The target is 2-amino-4-hydroxy-6-hydroxymethyldihydropteridine diphosphokinase from Kushneria.

Target sequence: MAFVLFSLGSNAHRHQRIEAALTALHDAFGELLISRVFESHPVGFDSPCNFYNLVVGASCPWPVARLNQWCKQVERDNGRDHSAPKFSSRALDIDILCVDDLTGCVDGVSLPREEIAYNAFVLRPLAESFGDYRHPGTNKSYRELWETFDVDSQTLWPVTFDWQGQRISTNAPFQTATLTPARIR

Starting binder sequence: EKHDVNLATKYQDELIAAMDKYGISYDKFMDRIYDVMEEKGPENITVEDWLKVGAEFIKQHPEAAPELNKAIAKYGKQVALFYKEKAAQ

This is the structural model for those sequences.
Amino acid sequence: MAFVLFSLGSNAHRHQRIEAALTALHDAFGELLISRVFESHPVGFDSPCNFYNLVVGASCPWPVARLNQWCKQVERDNGRDHSAPKFSSRALDIDILCVDDLTGCVDGVSLPREEIAYNAFVLRPLAESFGDYRHPGTNKSYRELWETFDVDSQTLWPVTFDWQGQRISTNAPFQTATLTPARIR
Amino acid sequence: EKHDVNLATKYQDELIAAMDKYGISYDKFMDRIYDVMEEKGPENITVEDWLKVGAEFIKQHPEAAPELNKAIAKYGKQVALFYKEKAAQ
């Protein structure tokens, strides 16, 4: 049993696809710890549509190889049919950020995920809702990593988001967490 | 006219703000747009398609029509240009 942090992202049918991903994670792992949902302009992506992004924590009994395959399957279930002209790049992304304190290439997965260090849409939710958790490799907390991050380089903002009749994210301004992630049992 | 990422970003922000002002869900509106793109192919979507979807949402808010139709057309044009250019590659 390992604690896993996931990054979720979508820029098409964003509410539906984030709901589907949360439901899949909840069905597979039970209790979820869920950051707020953030909206951002597409940076480094060839897309005209804004993204939603969030981070989810869950306990996972699976080997990393199985977990990675499961994430790919959930992405396929929520993406375009490969036999049709494609247009839905970034339809749903589910990325493994960390598996406990593992470092290096584990079952073909690079851990911790390098994006943590340079993408605000990953680090901001981590810092806000998992701020006391430690980044493997650097041994710094996510709050400490955010304190040195160049915040002017990437603009994002929290948005209201409901899932299963519960408000799991609000758009209230908040820069750095003592904010407890939403706990969905 | 060609797709311009800076205009697309600006017009998306303007459309989101305009819809929020009148209590119209931007995400539900965009879900309908995505359905049209999936049905027709995204490279075939037109500004008229965008305005037709917009009319479904505006009829409960007729006072919003001038502002929303303008914002929808501006952003819709940038999205249509993006997918036409992508298909030509």
């Amino acid at each position: 049993m390992a604690f896993v942090l996931f990054s979720l992202g979508s820029n098409a049918h964003r509410h539906q696809r984030i709901e589907a991903a949360l439901t899949a994670l909840h069905d597979a792992f039970g209790e979820l710890l869920i950051s707020r949902v953030f909206e951002s302009h597409p940076v480094g992506f060839d897309s005209p549509c804004n993204f939603y992004n969030l981070v989810v924590g869950a306990s996972c009994p699976w080997p990393v190889a199985r977990l990675n395959q499961w994430c790919k399957q959930v992405e396929r279930d929520n993406g375009r049919d490969h036999s049709a002209p494609k247009f839905s790049s970034r339809a749903l992304d589910i990325d493994i950020l960390c598996v406990d304190d593992l470092t290096g290439c584990v079952d073909g997965v690079s851990l911790p995920r390098e994006e943590i260090a340079y993408n605000a849409f990953v680090l901001r939710p981590l810092a806000e809702s998992f701020g006391d958790y430690r980044h493997p490799g650097t041994n710094k907390s996510y709050r400490e990593l955010w304190e040195t991050f160049d915040v002017d380089s990437q603009t994002l903002w929290p948005v209201t988001f409901d899932w299963q009749g519960q408000r799991i994210s609000t758009n209230a301004p908040f820069q750095t967490a003592t904010l407890t992630p939403a706990r969905i049992r | 006219e060609k797709h311009d990422v800076n205009l697309a970003t600006k017009y998306q922000d303007e459309l989101i703000a305009a819809m929020d002002k009148y209590g119209i869900s931007y995400d539900k509106f965009m879900d309908r747009i995505y359905d049209v793109m999936e049905e027709k192919g995204p490279e075939n979507i037109t500004v008229e398609d965008w305005l037709k979807v917009g009319a479904e949402f505006i009829k409960q808010h007729p006072e919003a029509a001038p502002e929303l139709n303008k914002a929808i057309a501006k952003y819709g044009k940038q999205v249509a240009l993006f997918y036409k250019e992508k298909a030509a590659q």

All structures and effects on binding described here are computed, and none is measured experimentally.

## Mutant 1

The starting binder, the first template, receives glutamate in place of Asp31 and methionine in place of Lys86. Asp31 hydrogen-bonds to target His13, while Lys86 grazes target Asp46. The mutant is predicted to bind far worse. No reliable complex emerges, and the two effects cannot be separated.

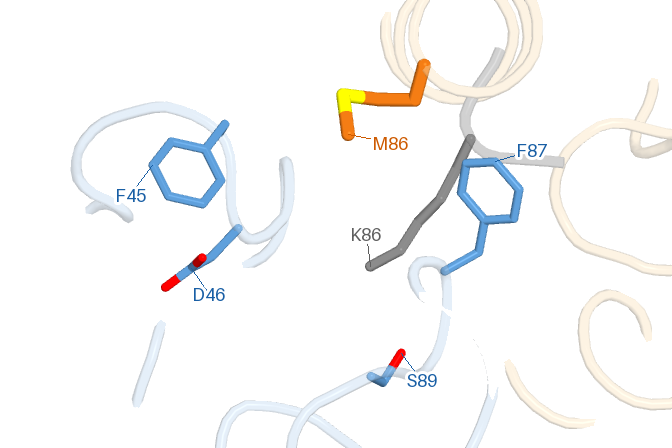
Methionine (orange) in place of binder Lys86 (gray), with target residues including Asp46 and Phe87 (blue). Each close-up shows one of several predicted models, with close polar atoms joined by dashes; only those that persist from model to model count as bonds in the text.

## Mutant 2

Asparagine is introduced in place of Ala8, a helix 1 residue with no lasting target contact. The mutation is predicted to be damaging. Asn8 only brushes target Phe45, which does not explain the loss.

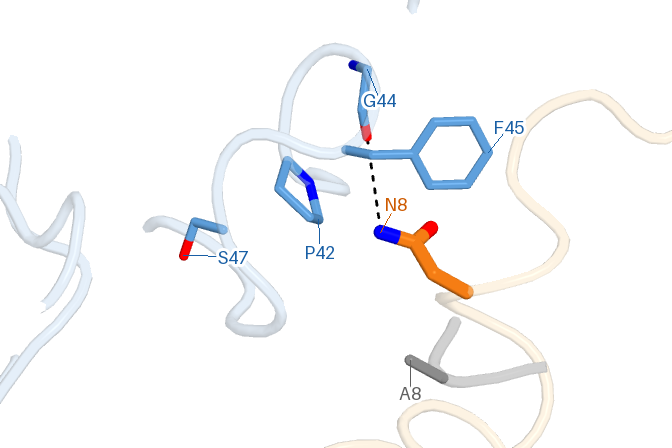
Asparagine in place of Ala8, near target Phe45 and Ser47.

## Mutant 3

Helix 4 receives valine in place of Phe82, whose ring lies against target Asp46, Ser47 and Pro48. Binding is predicted to be worse, and the binder's placement becomes uncertain. Valine is probably too short to cover this loop as the ring does.

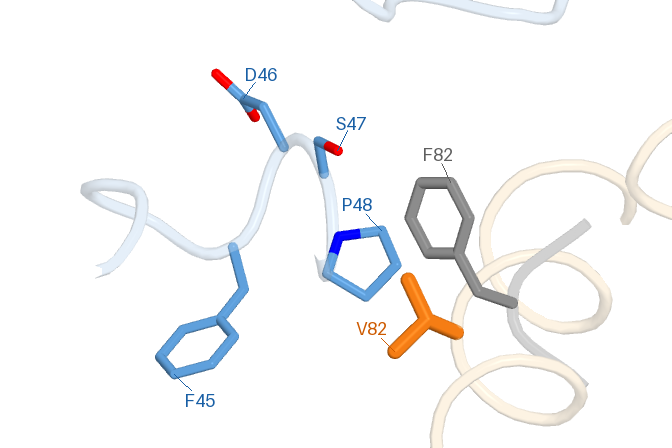
Valine in place of Phe82, beside target Asp46, Ser47 and Pro48.

## Mutant 4

Serine in place of Asp27 accompanies leucine in place of Phe82. In helix 2, Asp27 forms a salt bridge with target Arg14 and a hydrogen bond with target Tyr52; Phe82 covers the target's Pro48 loop. The pair is predicted to be severely damaging and yields no dependable complex. Loss of the charge, the ring or both may be responsible.

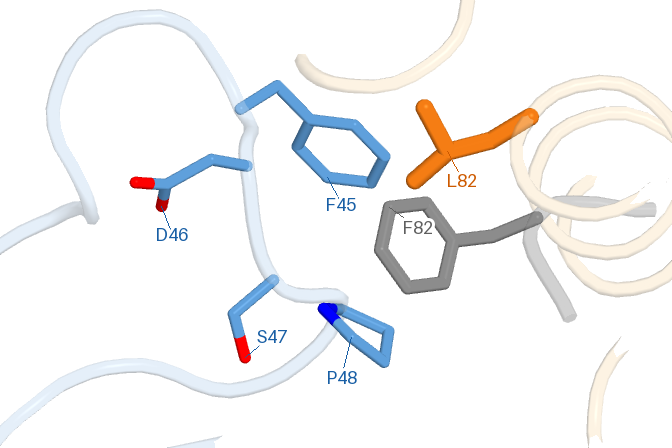
Leucine in place of Phe82, beside target Asp46, Ser47 and Pro48.

## Mutant 5

This mutant has leucine in place of both Ile16, which lightly touches target Glu39 and Asn50, and Tyr83, which rests on target Phe87. It is predicted to bind worse and cannot be placed with confidence. Losing an aromatic pairing is a plausible cause, although neither mutation is isolated.

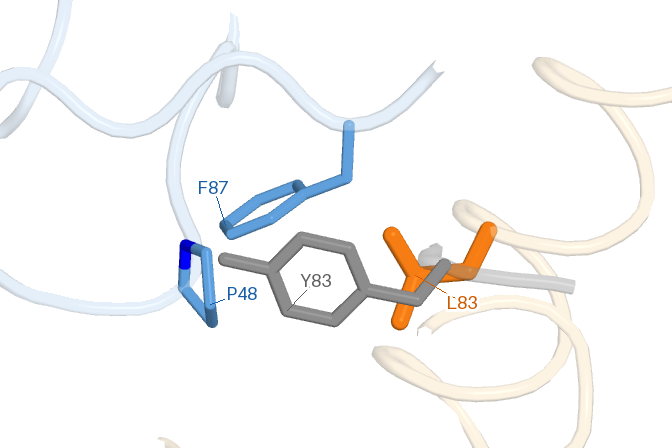
Leucine in place of Tyr83, with target Pro48 and Phe87.

## Mutant 6

Tyrosine in place of Gln12 joins asparagine in place of Ala8. Gln12 contacts target Cys49 and Asn50, hydrogen-bonding to the latter's backbone, while Ala8 has no regular partner. The mutant is predicted to bind better and becomes the template.

Tyr12 hydrogen-bonds to target Arg14 and Glu39 and lies against Glu39 and Asn50. Binder Leu7, Tyr26 and Asp27 gain contacts, while Asp13 and Tyr75 lose hydrogen bonds. Since Asn8 has no steady partner and is unfavorable alone, the gain probably comes from tyrosine's broad ring and far-reaching hydroxyl.

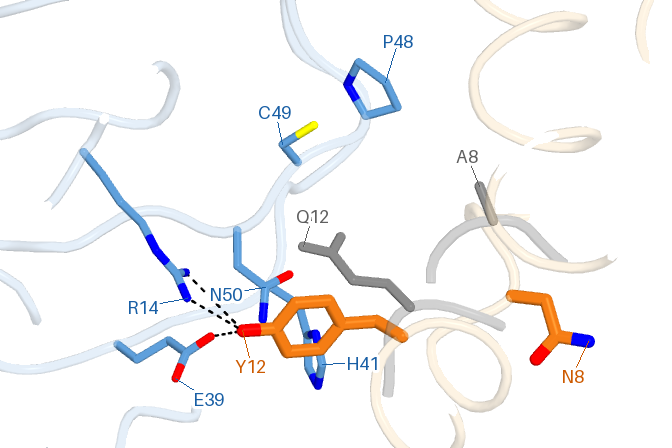
Tyrosine in place of Gln12 and asparagine in place of Ala8, with target Arg14, Glu39, Pro48 and Asn50.

## Mutant 7

The mutations are phenylalanine in place of Met30, which skims target Cys49, and methionine in place of Phe82, which covers the target's Pro48 loop. Far worse binding is predicted. The binder moves: Phe30 meets Cys49, Met82 trades its position's former partners for target Phe45, and Tyr12 loses its bond to target Arg14. This again suggests a need for the ring at 82, though Phe30 may contribute.

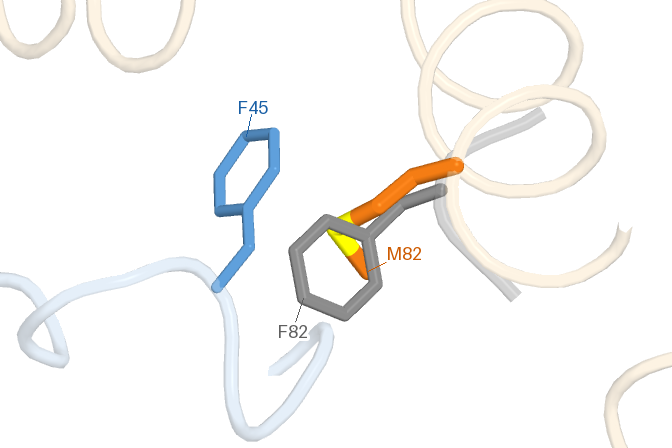
Methionine in place of Phe82 near target Phe45, with the old binder overlaid on the new pose.

## Mutant 8

Helix 1 receives glutamate in place of Ile16, which has no persistent target contact in this template. The mutation is predicted to be severely damaging. Without a reliable complex, there are no contacts to show why.

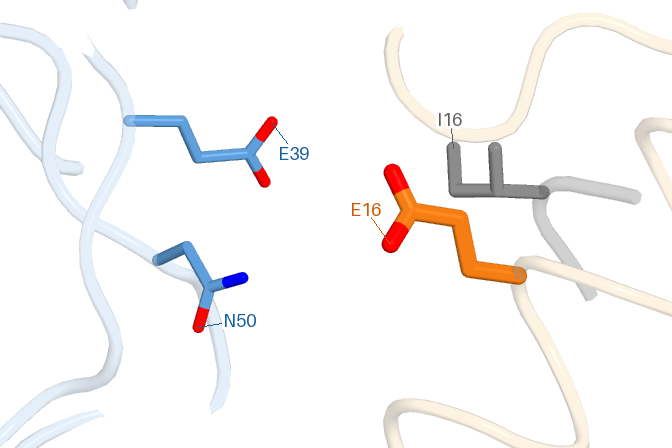
Glutamate in place of Ile16, near target Glu39 and Asn50.

## Mutant 9

Isoleucine in place of Tyr26 is paired with aspartate in place of Glu43. Tyr26 leans on target Arg14, and Glu43, in a loop, on target Phe87. The mutant is predicted to bind much worse, with no trustworthy placement. Either smaller side chain may fall short of its partner.

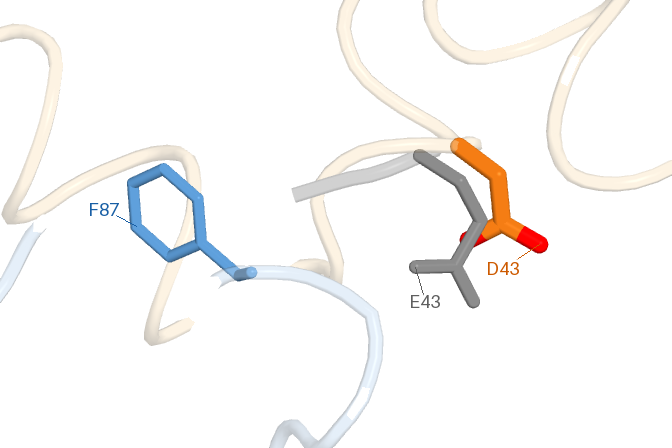
Aspartate in place of Glu43, beside target Phe87.

## Mutant 10

This mutant carries methionine in place of Val5, which lacks a steady partner, and tyrosine in place of Pro42, a loop residue touching target Ala84 and Phe87. The pair is predicted to be advantageous and enters the template.

Tyr42 keeps both partners, while Met5 makes no lasting contact. Binder Glu38 gains a hydrogen bond to target His13, and Tyr83 now meets Phe87. More aromatic surface around Phe87 may help, but neither mutation is tested alone.

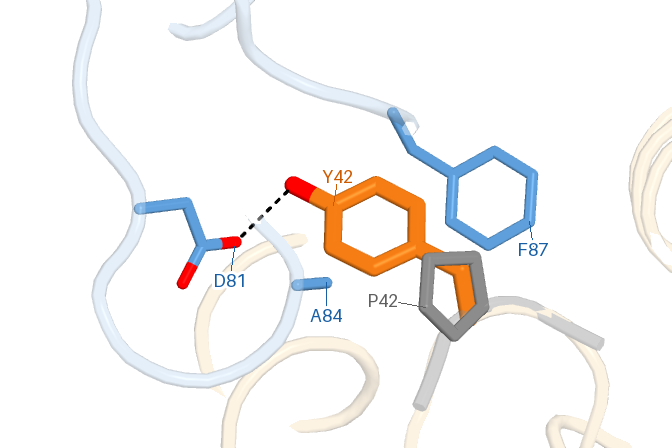
Tyrosine in place of Pro42, with target Asp81, Ala84 and Phe87.

## Mutant 11

Glutamate in place of Ile16, still without a regular partner, is combined with phenylalanine in place of Tyr34. In helix 2, Tyr34 hydrogen-bonds to the backbone of target Asn11 and lies against Ala12 and His13. The mutant is predicted to bind far worse.

Phe34 adds contacts with target Pro48 and Cys49 but lacks the hydroxyl for the backbone bond. Glu16 approaches the like-charged target Glu39, and binder Asp31 loses its bond to His13. Either mutation could be responsible.

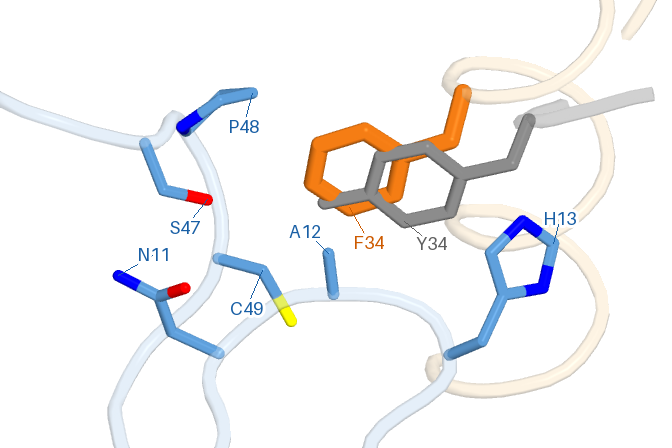
Phenylalanine in place of Tyr34, with target Asn11, Ala12, His13 and Pro48.

## Mutant 12

Helix 2 receives phenylalanine in place of Tyr26, which rests on target Arg14, and histidine in place of Glu38. Glu38 hydrogen-bonds to target His13, makes a backbone hydrogen bond with Ser83 and sits against the like-charged Asp81. Together the mutations are predicted to be highly damaging.

The binder is displaced, and Phe26 only grazes target Arg14 and Cys49. His38 hydrogen-bonds to Asp81 but not to His13 or Ser83. Relieving the repulsion apparently does not offset the lost contacts.

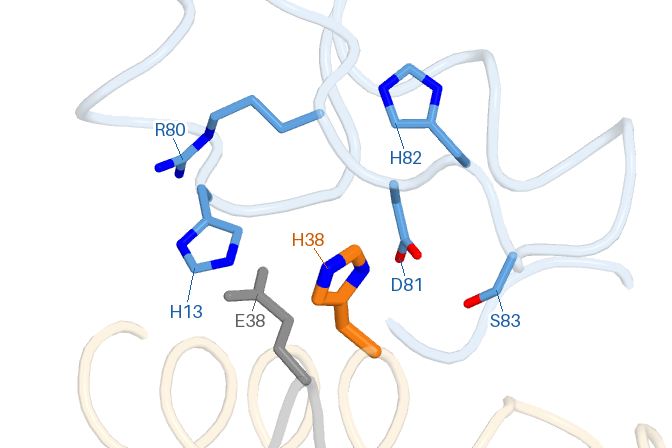
Histidine in place of Glu38, with target His13, Asp81 and Ser83.

## Mutant 13

Asparagine in place of Thr9, which contacts target His41, comes with phenylalanine in place of Tyr75, which brushes target Pro48 and Cys49. Better binding is predicted, and both mutations are carried forward.

Asn9 retains His41, and Phe75 remains marginal. Binder Met5 now reaches target Pro42, and Asn8 hydrogen-bonds to the backbone of Pro48, which Leu7 leaves. Helix 1 may be better seated, though the responsible mutation is unknown.

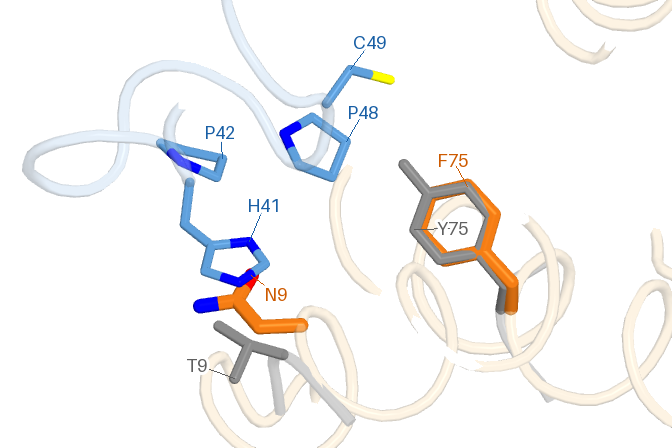
Asparagine in place of Thr9 and phenylalanine in place of Tyr75, with target His41 and Pro48.

## Mutant 14

The updated template receives glutamate in place of Ile16, which again has no stable target contact. This mutant is predicted to bind better and becomes the template.

Glu16 forms a salt bridge with target Arg14, although it remains near Glu39, with which Tyr12 loses contact. The bridge is absent in mutant 11, and mutant 8 has no reliable complex. The intervening mutations may position helix 1 so that attraction to Arg14 outweighs repulsion from Glu39.

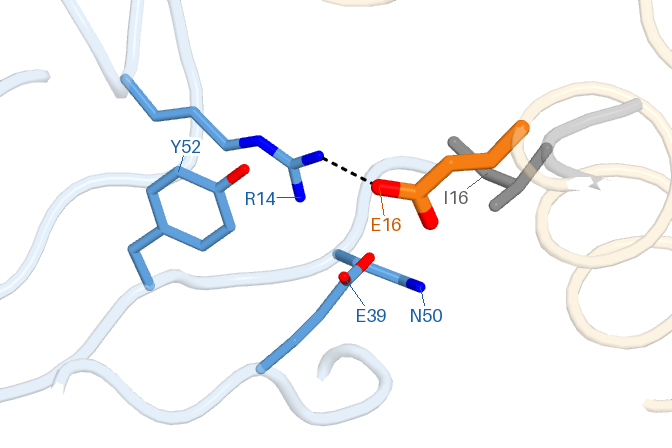
Glutamate in place of Ile16, with target Arg14, Glu39 and Tyr52.

## Mutant 15

Aspartate in place of Glu38, which lies against target Asp81, accompanies methionine in place of Ala87. Binder Ala87 touches target Phe87 and makes a backbone hydrogen bond with target Lys86. The mutant is predicted to bind much worse.

Asp38 only skims target His13 and Ser83, and Met87 contacts target Pro85 instead of the former partners. Shorter reach at 38 or added bulk at 87 may loosen this edge of the interface.

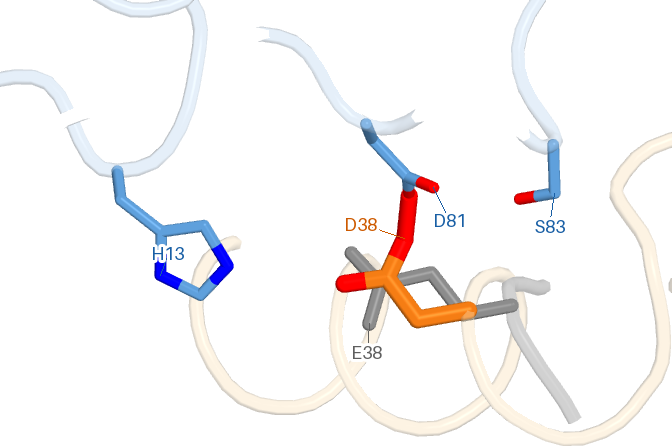
Aspartate in place of Glu38, with target His13, Asp81 and Ser83.

## Mutant 16

The C terminus receives lysine in place of Gln89, which makes a backbone hydrogen bond with target Lys86. The mutation is predicted to be tolerated, with essentially no change, and the template stays. Lys89 has no steady contact, suggesting that this terminal bond contributes little.

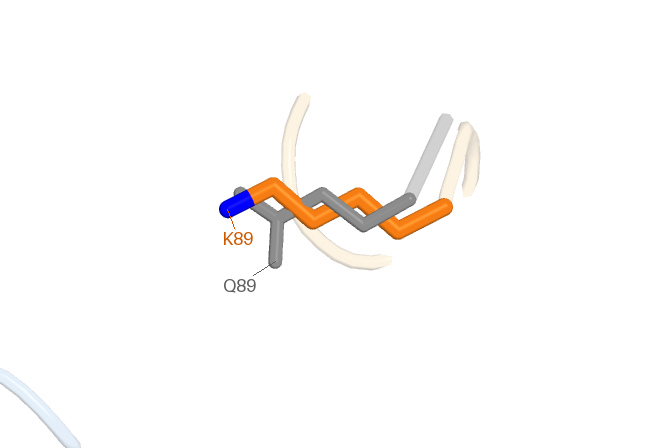
Lysine in place of Gln89, with no target residue close enough to be drawn.

## Mutant 17

Arginine is introduced in place of both Tyr34 and binder Lys86. Tyr34 engages target Asn11, Ala12 and His13, while Lys86 touches target Phe87 and makes a backbone hydrogen bond with the target's own Lys86. The pair is predicted to be severely damaging, and no credible complex results. Flexible, charged arginine may substitute poorly for the ring and hydroxyl at 34, but the effect of Arg86 cannot be excluded.

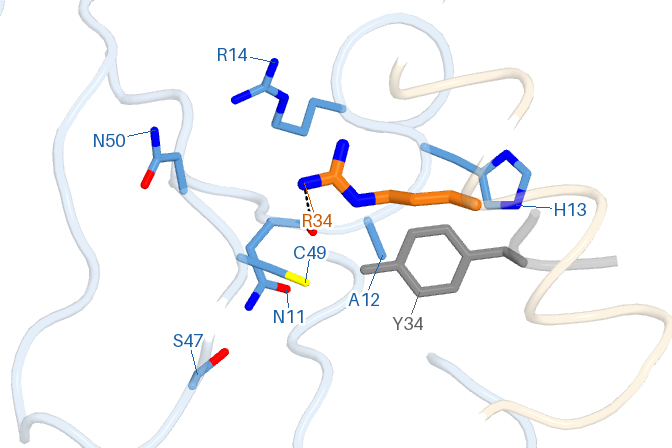
Arginine in place of Tyr34, with target Asn11, Ala12, His13 and Arg14.

## Final design and target preferences

Mutant 14 is the best design overall, with a confidently modelled interface, and is predicted to bind far better than the starting binder. It carries Met5, Asn8, Asn9, Tyr12, Glu16, Tyr42 and Phe75.

Final sequence: EKHDMNLNNKYYDELEAAMDKYGISYDKFMDRIYDVMEEKGYENITVEDWLKVGAEFIKQHPEAAPELNKAIAKFGKQVALFYKEKAAQ

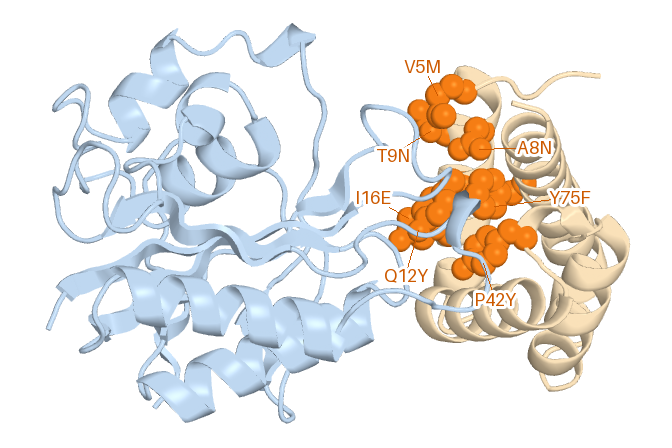
The final complex, with the target pale blue, the binder pale orange and the side chains that differ from the start as orange spheres.

The predictions favor acidic and hydrogen-bonding groups around target Arg14, supplied by binder Asp27, Tyr12 and Glu16. Glu16 is favorable only on the later template, where it reaches Arg14, so an acid this near target Glu39 needs checking in each context. Around target Asn11 and His13, the favored arrangement retains the hydroxyl-bearing ring of Tyr34 and the short carboxylate of Asp31. Polar Asn9 and Asp13 meet target His41.

The target loop from Phe45 to Pro48 appears to prefer nonpolar cover, notably binder Phe82, supported by Val79, Met5 and a hydrogen bond from Asn8. Target Phe87 is surrounded by the aromatic Tyr42 and Tyr83, together with binder Glu43, Lys86 and Ala87.

The predictions argue against aliphatic replacements for Phe82. Less certainly, because these mutations occur only in pairs, they also disfavor replacing Tyr26, Tyr34 or Tyr83, altering Asp27, Asp31, Glu38 or binder Lys86, shortening Glu43, and enlarging Met30 or Ala87.